# Substitutions in a nanobody against ribosomal protein eS24

The target was the archaeal small ribosomal subunit protein eS24.

Target sequence: MEIEVVSERNNPLLRRVELRIRVEHKGKKTPTRDEVREAIAKIKKVQKDRVIVDYLHSEFGWGVSRGYVKIYDTKKDALEIEEEHILIRNGLIEKKEG

Starting nanobody, numbered sequentially along the chain: DVQLVESGGGLVQPGGSLRLSCAASESIFSISRLAWYRQGPGEQRELVAVILSSGNTLYADSVKGRFTISRDNAKNMVYLLMSNLRPEDTAVYYCNRLGHGPWGQGTQVTVSS

The two are predicted to dock like this:
Amino acid sequence: MEIEVVSERNNPLLRRVELRIRVEHKGKKTPTRDEVREAIAKIKKVQKDRVIVDYLHSEFGWGVSRGYVKIYDTKKDALEIEEEHILIRNGLIEKKEG
Amino acid sequence: DVQLVESGGGLVQPGGSLRLSCAASESIFSISRLAWYRQGPGEQRELVAVILSSGNTLYADSVKGRFTISRDNAKNMVYLLMSNLRPEDTAVYYCNRLGHGPWGQGTQVTVSS
């Protein structure tokens, strides 16, 4: 897959950088959040556990997805600030029983 | 969806203080992030303060040391204590779940020069 960072916004209040991305995956399935996290971590040269995929939406007829990615200053910041269901979807925490 | 209703705005002199209130339609105990935003004339809505379920708070640089966000889960209330107010603090203030859920009508704060 090929990833383009379409825009980047620094958010110092929330201790993160916010990315809009475009993912090309022509002829292949939409990539997983984990695959996108790993790829962004390599591009930005940051630890994977700082990278959160908020959403990833595929577009019909093109093999392209658009995503919203947050890179927190630290894993601790992500765990403190980000929504629990987003953390679960990104594998940073496990869903609590009961 | 939790409805959040802002109140407590008004006209205040520069250097004055004001406390804004935000009443929730249901329990906020499980809501991990609550925030105040403001929108000045002709400006975009901006994030001012955040309070997390841990009790930790985050502030925009423009209000640090002057504004204090707090929450009272038992009363389903969020507060913004504003002190040493400046004309540039003039705005409609909104309480929200950090960009999630519906926006209220807000409460107007006017700091006269």
């Amino acid at each position: 897959m090929e990833i383009e960072v379409v825009s980047e916004r620094n958010n110092p209040l929330l201790r993160r950088v916010e990315l809009r991305i475009r993912v090309e995956h022509k002829g292949k399935k939409t990539p997983t959040r984990d695959e996108v996290r790993e790829a962004i971590a390599k591009i930005k040269k940051v630890q994977k556990d700082r990278v959160i995929v908020d959403y990833l939406h595929s577009e019909f007829g093109w093999g392209v997805s658009r995503g919203y990615v947050k890179i927190y200053d630290t894993k601790k910041d992500a765990l403190e600030i980000e929504e629990e269901h987003i953390l679960i979807r990104n594998g940073l925490i496990e869903k609590k029983e009961g | 969806d939790v409805q959040l209703v802002e109140s407590g705005g008004g006209l205040v002199q520069p250097g004055g203080s004001l406390r804004l209130s935000c009443a929730a339609s249901e329990s906020i105990f499980s809501i991990s992030r609550l925030a105040w935003y403001r929108q000045g004339p002709g400006e975009q809505r901006e994030l001012v303060a955040v309070i997390l379920s841990s009790g930790n708070t985050l502030y925009a640089d423009s209000v640090k040391g002057r504004f204090t966000i707090s929450r009272d889960n038992a009363k389903n209330m969020v507060y913004l204590l504003m002190s040493n107010l400046r004309p540039e603090d003039t705005a409609v203030y909104y309480c929200n779940r950090l960009g999630h859920g519906p926006w209220g009508q807000g409460t107007q704060v006017t700091v006269s020069s």

Every structure and binding outcome here was predicted by computer, and none was measured.

## S32->K

The substitution S32->K, in the binder's CDR1, was computed to be strongly favorable. Serine had made no lasting contact, whereas lysine hydrogen-bonded to the backbone of target L79 and E82, where a helix gives way to a loop. Carbonyls at a helix end are often free to accept hydrogen bonds, which probably suited lysine's long reach and charged tip. Although binder L58 lost contact with target L13, this variant became the baseline.

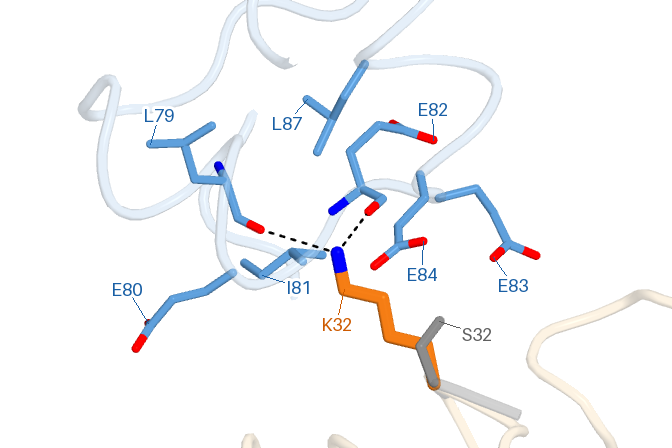
S32->K beside target L79, E82 and their neighbors, with the old side chain gray, the new one orange and the target's residues blue. These views use one predicted model apiece and draw its polar contacts as dashes; the discussion ignores those that don't recur across predictions.

## L58->M

In CDR2, L58->M was computed to be roughly neutral. Leucine had rested against target R15 and I81. Methionine kept I81 and exchanged R15 for L13, which binder V50 now also met. One flexible hydrophobic side chain apparently served about as well as the other, and the baseline kept L58.

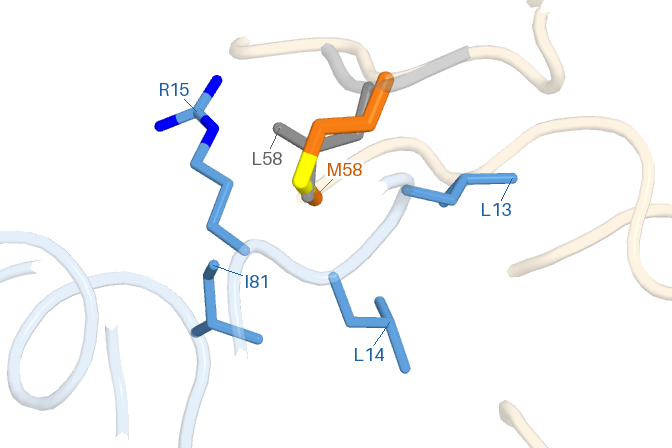
L58->M with target L13, L14, R15 and I81.

## K32->A

Replacing the CDR1 lysine, K32->A, was computed to be highly unfavorable. Alanine's methyl group cannot donate hydrogen bonds, and those to the backbone of target L79 and E82 disappeared. Binder L58 regained target L13, but this was evidently poor compensation. K32 stayed.

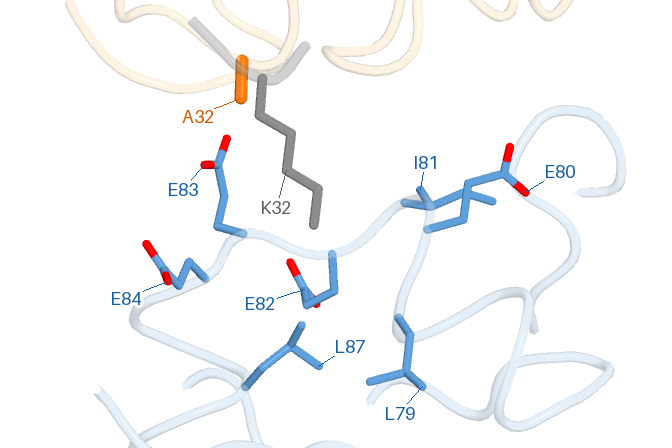
K32->A beside the target stretch from L79 to E84.

## V50->L

The CDR2 substitution V50->L was computed to be unfavorable. Valine and leucine alike only grazed target L13 and L14, so the extra carbon bought no packing. Meanwhile, binder R33 lost its salt bridge to target E82 and moved away from target R16. The larger side chain may have disturbed its neighbors, though its own contacts did not explain the result. Valine was retained.

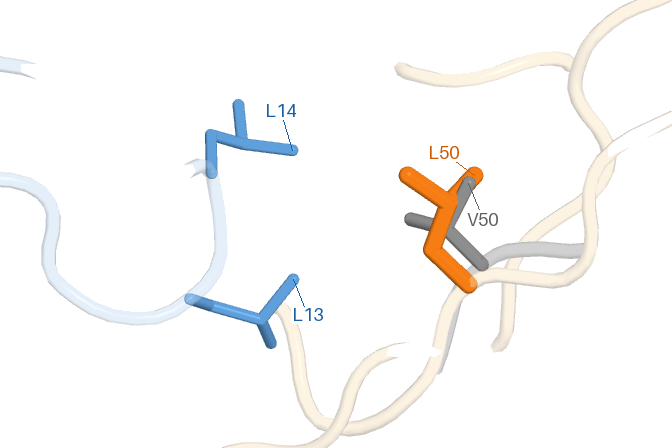
V50->L with target L13 and L14.

## L52->V

For L52->V, also in CDR2, the computed effect was strongly unfavorable. Leucine had lain against target E80, whose side chain offers nonpolar carbons beneath its charge, and the shorter valine scarcely reached it. Binder R33 also shifted, gaining contact with target I81 and trading its salt bridge to E82 for a backbone hydrogen bond. Leucine's length seemed to matter, and the baseline was unchanged.

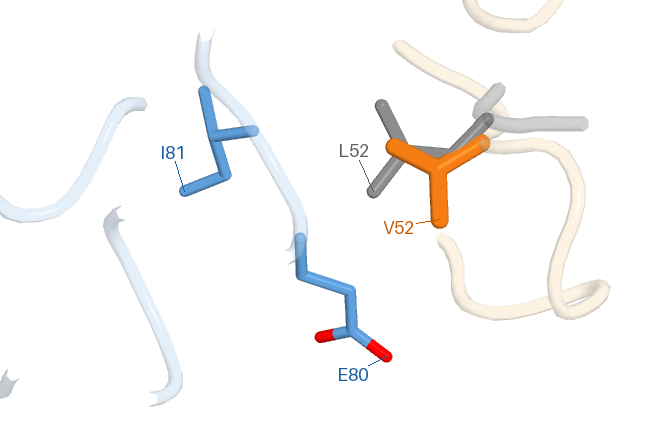
L52->V with target E80 and I81.

## K32->R

Although it preserved the charge in CDR1, K32->R was computed to be unfavorable. Arginine still hydrogen-bonded to the backbone of target L79 and E82, and binder S54 gained a hydrogen bond to target E80. These contacts did not account for the decline. Perhaps lysine's compact tip fitted the site better than a broad, flat guanidinium group. Lysine remained in place.

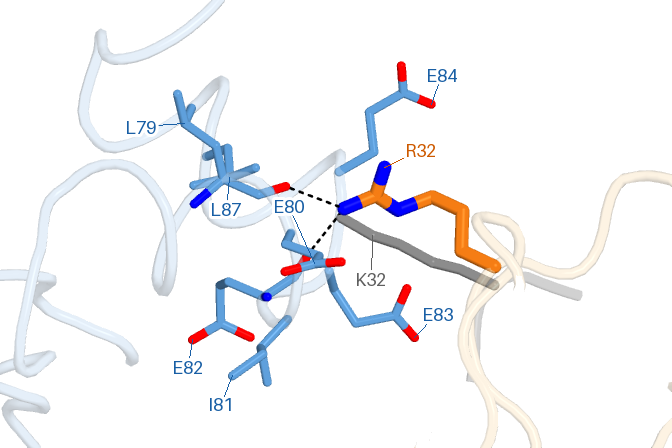
K32->R near target L79, E82 and the surrounding residues.

## K32->Y

An aromatic residue at the same position, K32->Y, was computed to be very unfavorable. Tyrosine failed to settle against the target, so lysine's backbone hydrogen bonds went unreplaced. Next door, binder R33 lost its salt bridges to target E82 and E83, though it gained a hydrogen bond to the E82 backbone. A rigid, uncharged ring appeared ill suited to this acidic stretch, and the variant was dropped.

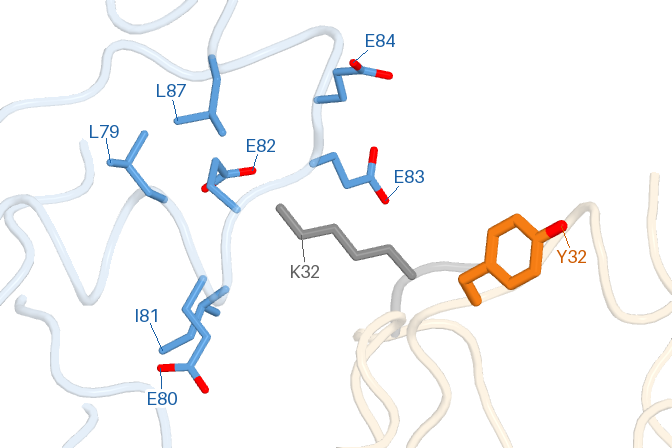
K32->Y alongside target L79 through E84.

## K32->N and L98->A

Together, K32->N in CDR1 and L98->A in CDR3 were computed to be strongly unfavorable. In the baseline, the lysine had bonded to the backbone of target L79 and E82, and the leucine had leaned on target L14. The variant could not be placed reliably on the target, leaving no new contacts to interpret. Either shortened side chain, or both, could have been responsible. Neither was kept.

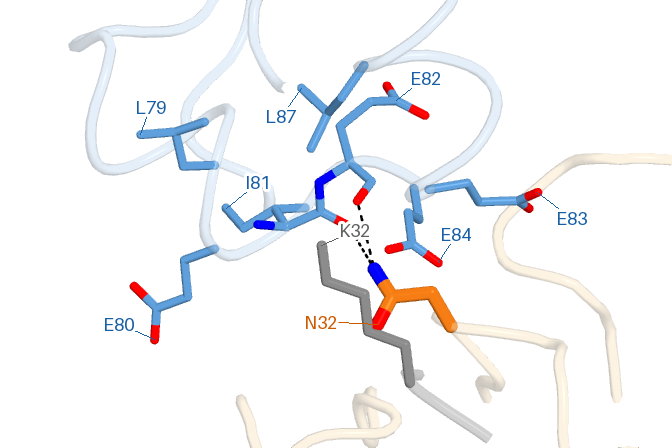
K32->N, one of the paired substitutions, near target L79 and E82.

## L58->N

On its own, the CDR2 substitution L58->N was computed to be severely unfavorable. Leucine had contacted target R15 and I81, but with asparagine the predicted arrangement of the complex was uncertain. Since methionine had been tolerated, the likely problem was a polar amide where the target offered largely nonpolar surface. The baseline retained leucine.

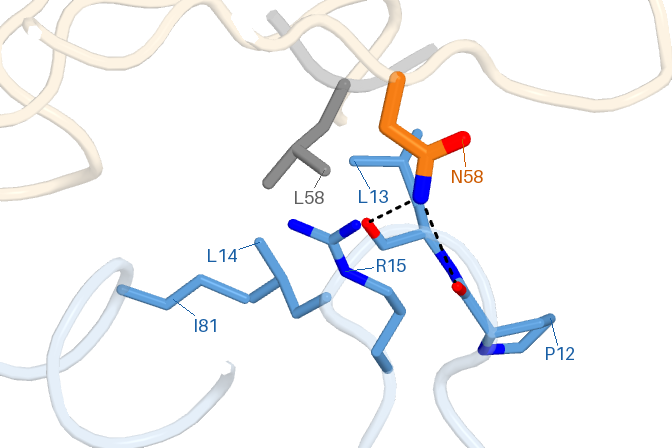
L58->N with target P12, L13, L14, R15 and I81.

## I31->N and L58->S

Combining I31->N in CDR1 with L58->S in CDR2 gave a variant computed to be highly unfavorable. Binder I31 had made no persistent contact, while L58 had met target R15 and I81. Again, no trustworthy binding geometry emerged. This fitted a need for hydrophobicity at position 58, but a contribution from I31->N could not be excluded. Both were discarded.

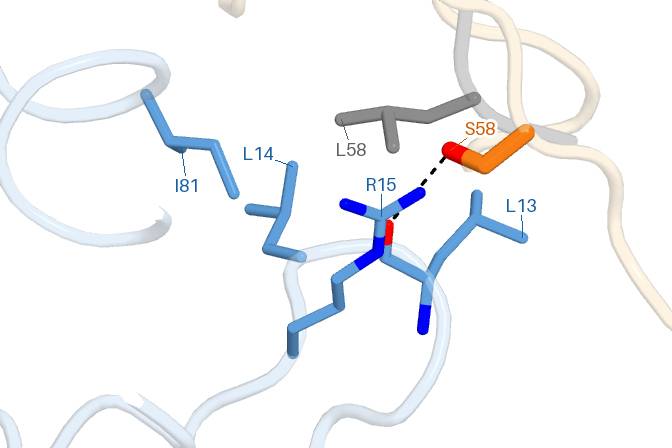
L58->S, one member of the pair, with target L13, L14, R15 and I81.

## G99->D and H100->R

The adjacent CDR3 substitutions G99->D and H100->R were computed to be favorable. Glycine had offered no stable contact, and histidine had only brushed target E83. Aspartate now formed a salt bridge with target R16, on a strand, while arginine formed one with E83. Binder L58 also recovered target L13. Matching each target charge with its opposite plausibly explained the gain, although the credit could not be divided. The pair entered the baseline.

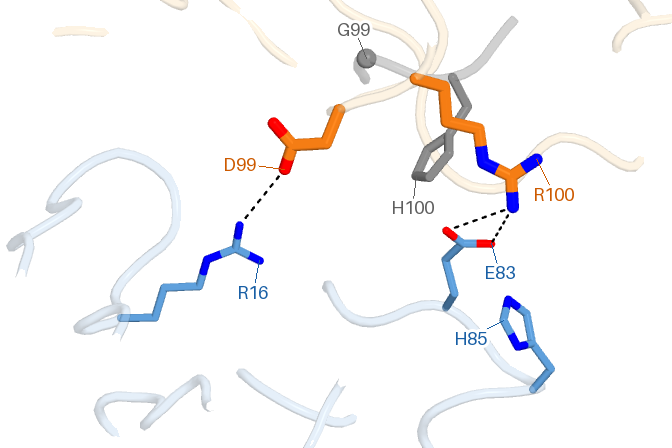
G99->D and H100->R with target R16, E83 and H85.

## R33->K and D99->S

When R33->K in CDR1 accompanied D99->S in CDR3, the result was computed to be unfavorable. Arginine had lain along target E83 and formed a salt bridge with it, despite the nearby positive charges of target R16 and K70. Lysine contacted only I81. Serine touched E83 but could not replace aspartate's salt bridge to R16, and binder K32 lost its backbone hydrogen bonds. With so much changing at once, neither substitution could be singled out, and the baseline stood.

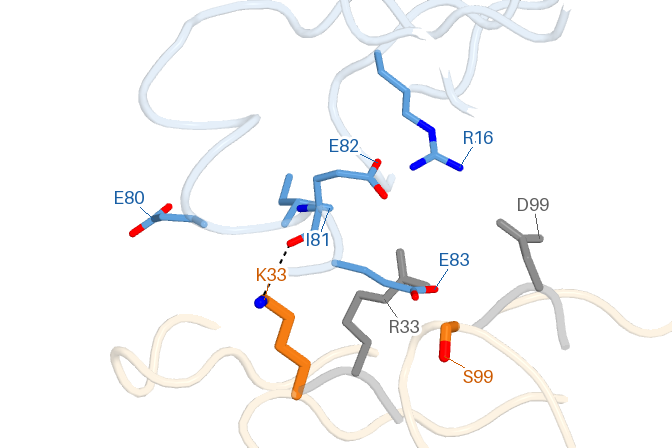
R33->K and D99->S with target R16 and E80 through E83.

## L98->I

The small CDR3 change L98->I was computed to be favorable. Both isomers nestled against target L14, so the visible differences lay elsewhere. Binder R33 gained contact with target I81, and binder R97 formed a salt bridge with target E83, although binder D99 came closer to the like-charged target E18. Isoleucine branches nearer the backbone and may have held the loop in a better shape. This variant became the new baseline.

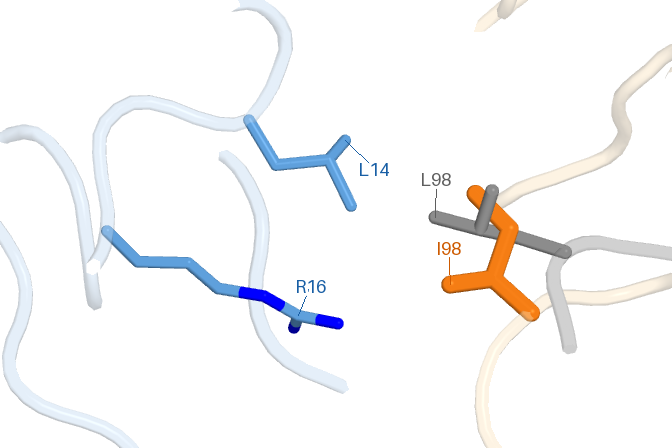
L98->I with target L14 and R16.

## R33->K

Made alone on this baseline, R33->K in CDR1 was computed to be strongly unfavorable. Arginine had lain across target I81 and E83, with salt bridges to E82 and E83. Lysine kept the I81 contact and the E83 bridge but lost E82. Binder R97 also lost its bridge to E83, and binder K32 shifted its packing from E82 to E83. Arginine's wider charged group probably helped organize this network, and it was retained.

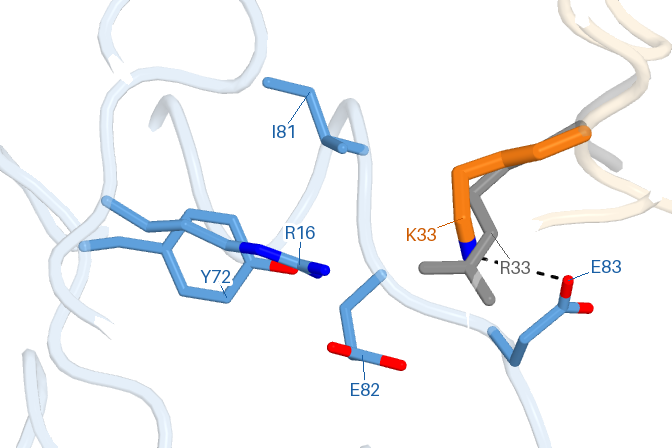
R33->K with target R16, Y72, I81, E82 and E83.

## Y59->W

Enlarging a CDR2 aromatic residue, Y59->W, was computed to make little difference. Tyrosine had only skimmed target L13, and tryptophan did the same. The bigger ring apparently found no further surface to cover, so Y59 stayed.

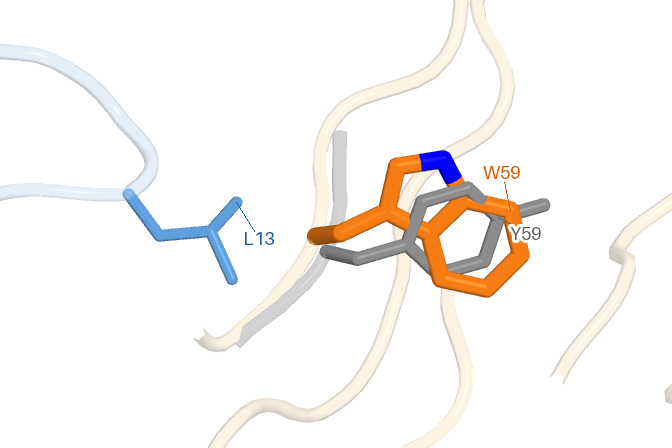
Y59->W next to target L13.

## R33->N

Back in CDR1, R33->N was computed to be unfavorable. The short, neutral asparagine hardly reached target I81 and E83 and lacked arginine's salt bridges to E82 and E83. Binder V50 also lost contact with target L13. The penalty was nevertheless milder than with lysine, so charge alone could not explain the preference for arginine. Asparagine may have been spared some repulsion from target R16 and K70. The baseline kept R33.

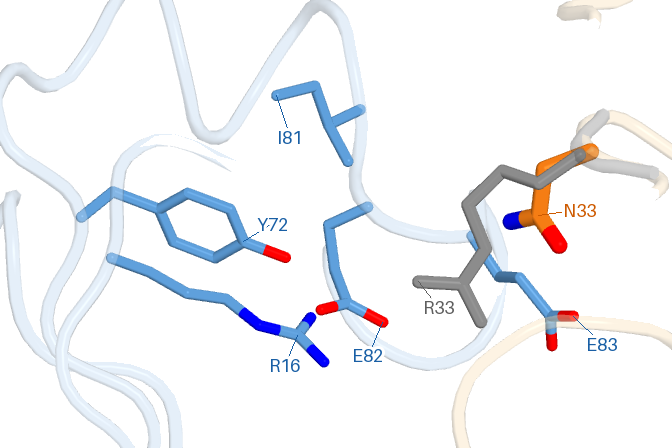
R33->N among target R16, Y72, I81, E82 and E83.

## Y59->D

The CDR2 substitution Y59->D was computed to be about neutral. Aspartate, like tyrosine, made only glancing contact with target L13, and binder V50 slipped away from that residue. Tolerance of both a large ring and a small acid suggested that position 59 was peripheral. The baseline was left as it was.

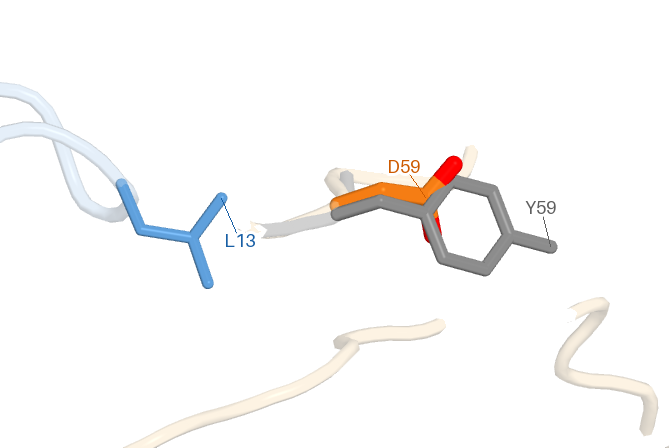
Y59->D next to target L13.

## D99->V

In CDR3, D99->V was computed to be highly unfavorable. In this baseline, aspartate had formed salt bridges with target R16 and K70 and had rested against Y68, hydrogen-bonding to it, despite the nearby acids E18, D54 and E82. Valine made no sustained contact. Binder R97 and R100 also lost their bridges to target E83 and D54, respectively, and binder R33 left target I81. New packing between binder N56 and target E80 did not compensate. The aspartate appeared to anchor the loop's charged network, and it stayed.

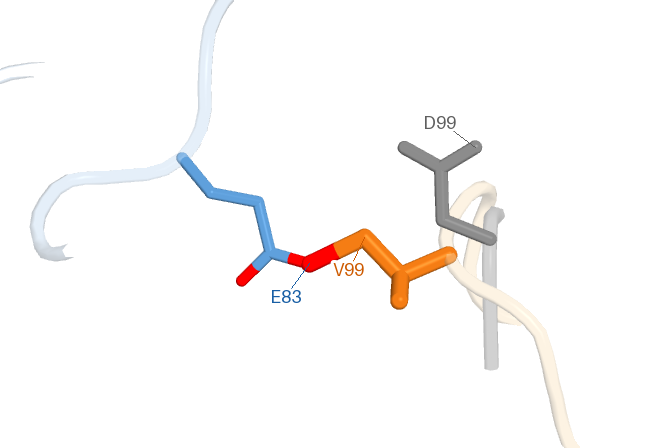
D99->V near target E83, with the old binder superimposed on the new pose.

## The final design

The best design carried S32->K, L98->I, G99->D and H100->R. It was computed to be far more favorable than the starting nanobody, and its interface was predicted with confidence.

Final sequence: DVQLVESGGGLVQPGGSLRLSCAASESIFSIKRLAWYRQGPGEQRELVAVILSSGNTLYADSVKGRFTISRDNAKNMVYLLMSNLRPEDTAVYYCNRIDRGPWGQGTQVTVSS

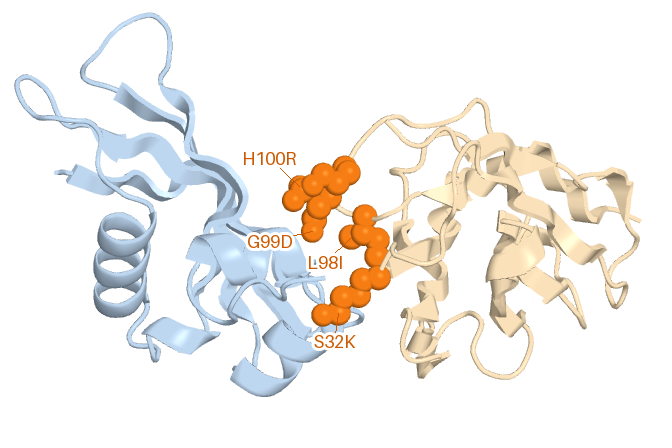
The whole final complex, with the target pale blue, the binder pale orange and the side chains that differ from the start as orange spheres.

## What the target wanted from a binder

Along the target stretch from L79 to E83, the predictions favored particular shapes as well as positive charge. Lysine was best at binder position 32, bonding to the backbone of L79 and E82, and arginine was best at 33, bridging E82 and E83. Binder L52 supplied the length to meet target E80, to which binder N56 hydrogen-bonded.

On the target's strands, the predictions favored aspartate at binder position 99, facing R16, K70 and Y68. It was flanked by binder R97, paired with target E83, and R100, paired with D54 and E83, though neither arginine was tested alone.

Around target L13 and L14, the preferred surface was hydrophobic: binder L47 in the framework, valine at 50, leucine or methionine at 58, and isoleucine at 98. Position 59 tolerated very different side chains.

The predictions argued against exchanging lysine and arginine at 32 or 33, or putting the small or aromatic uncharged residues tried at those positions. They also disfavored enlarging V50, shortening L52, making position 58 polar, and replacing D99 with a nonpolar side chain.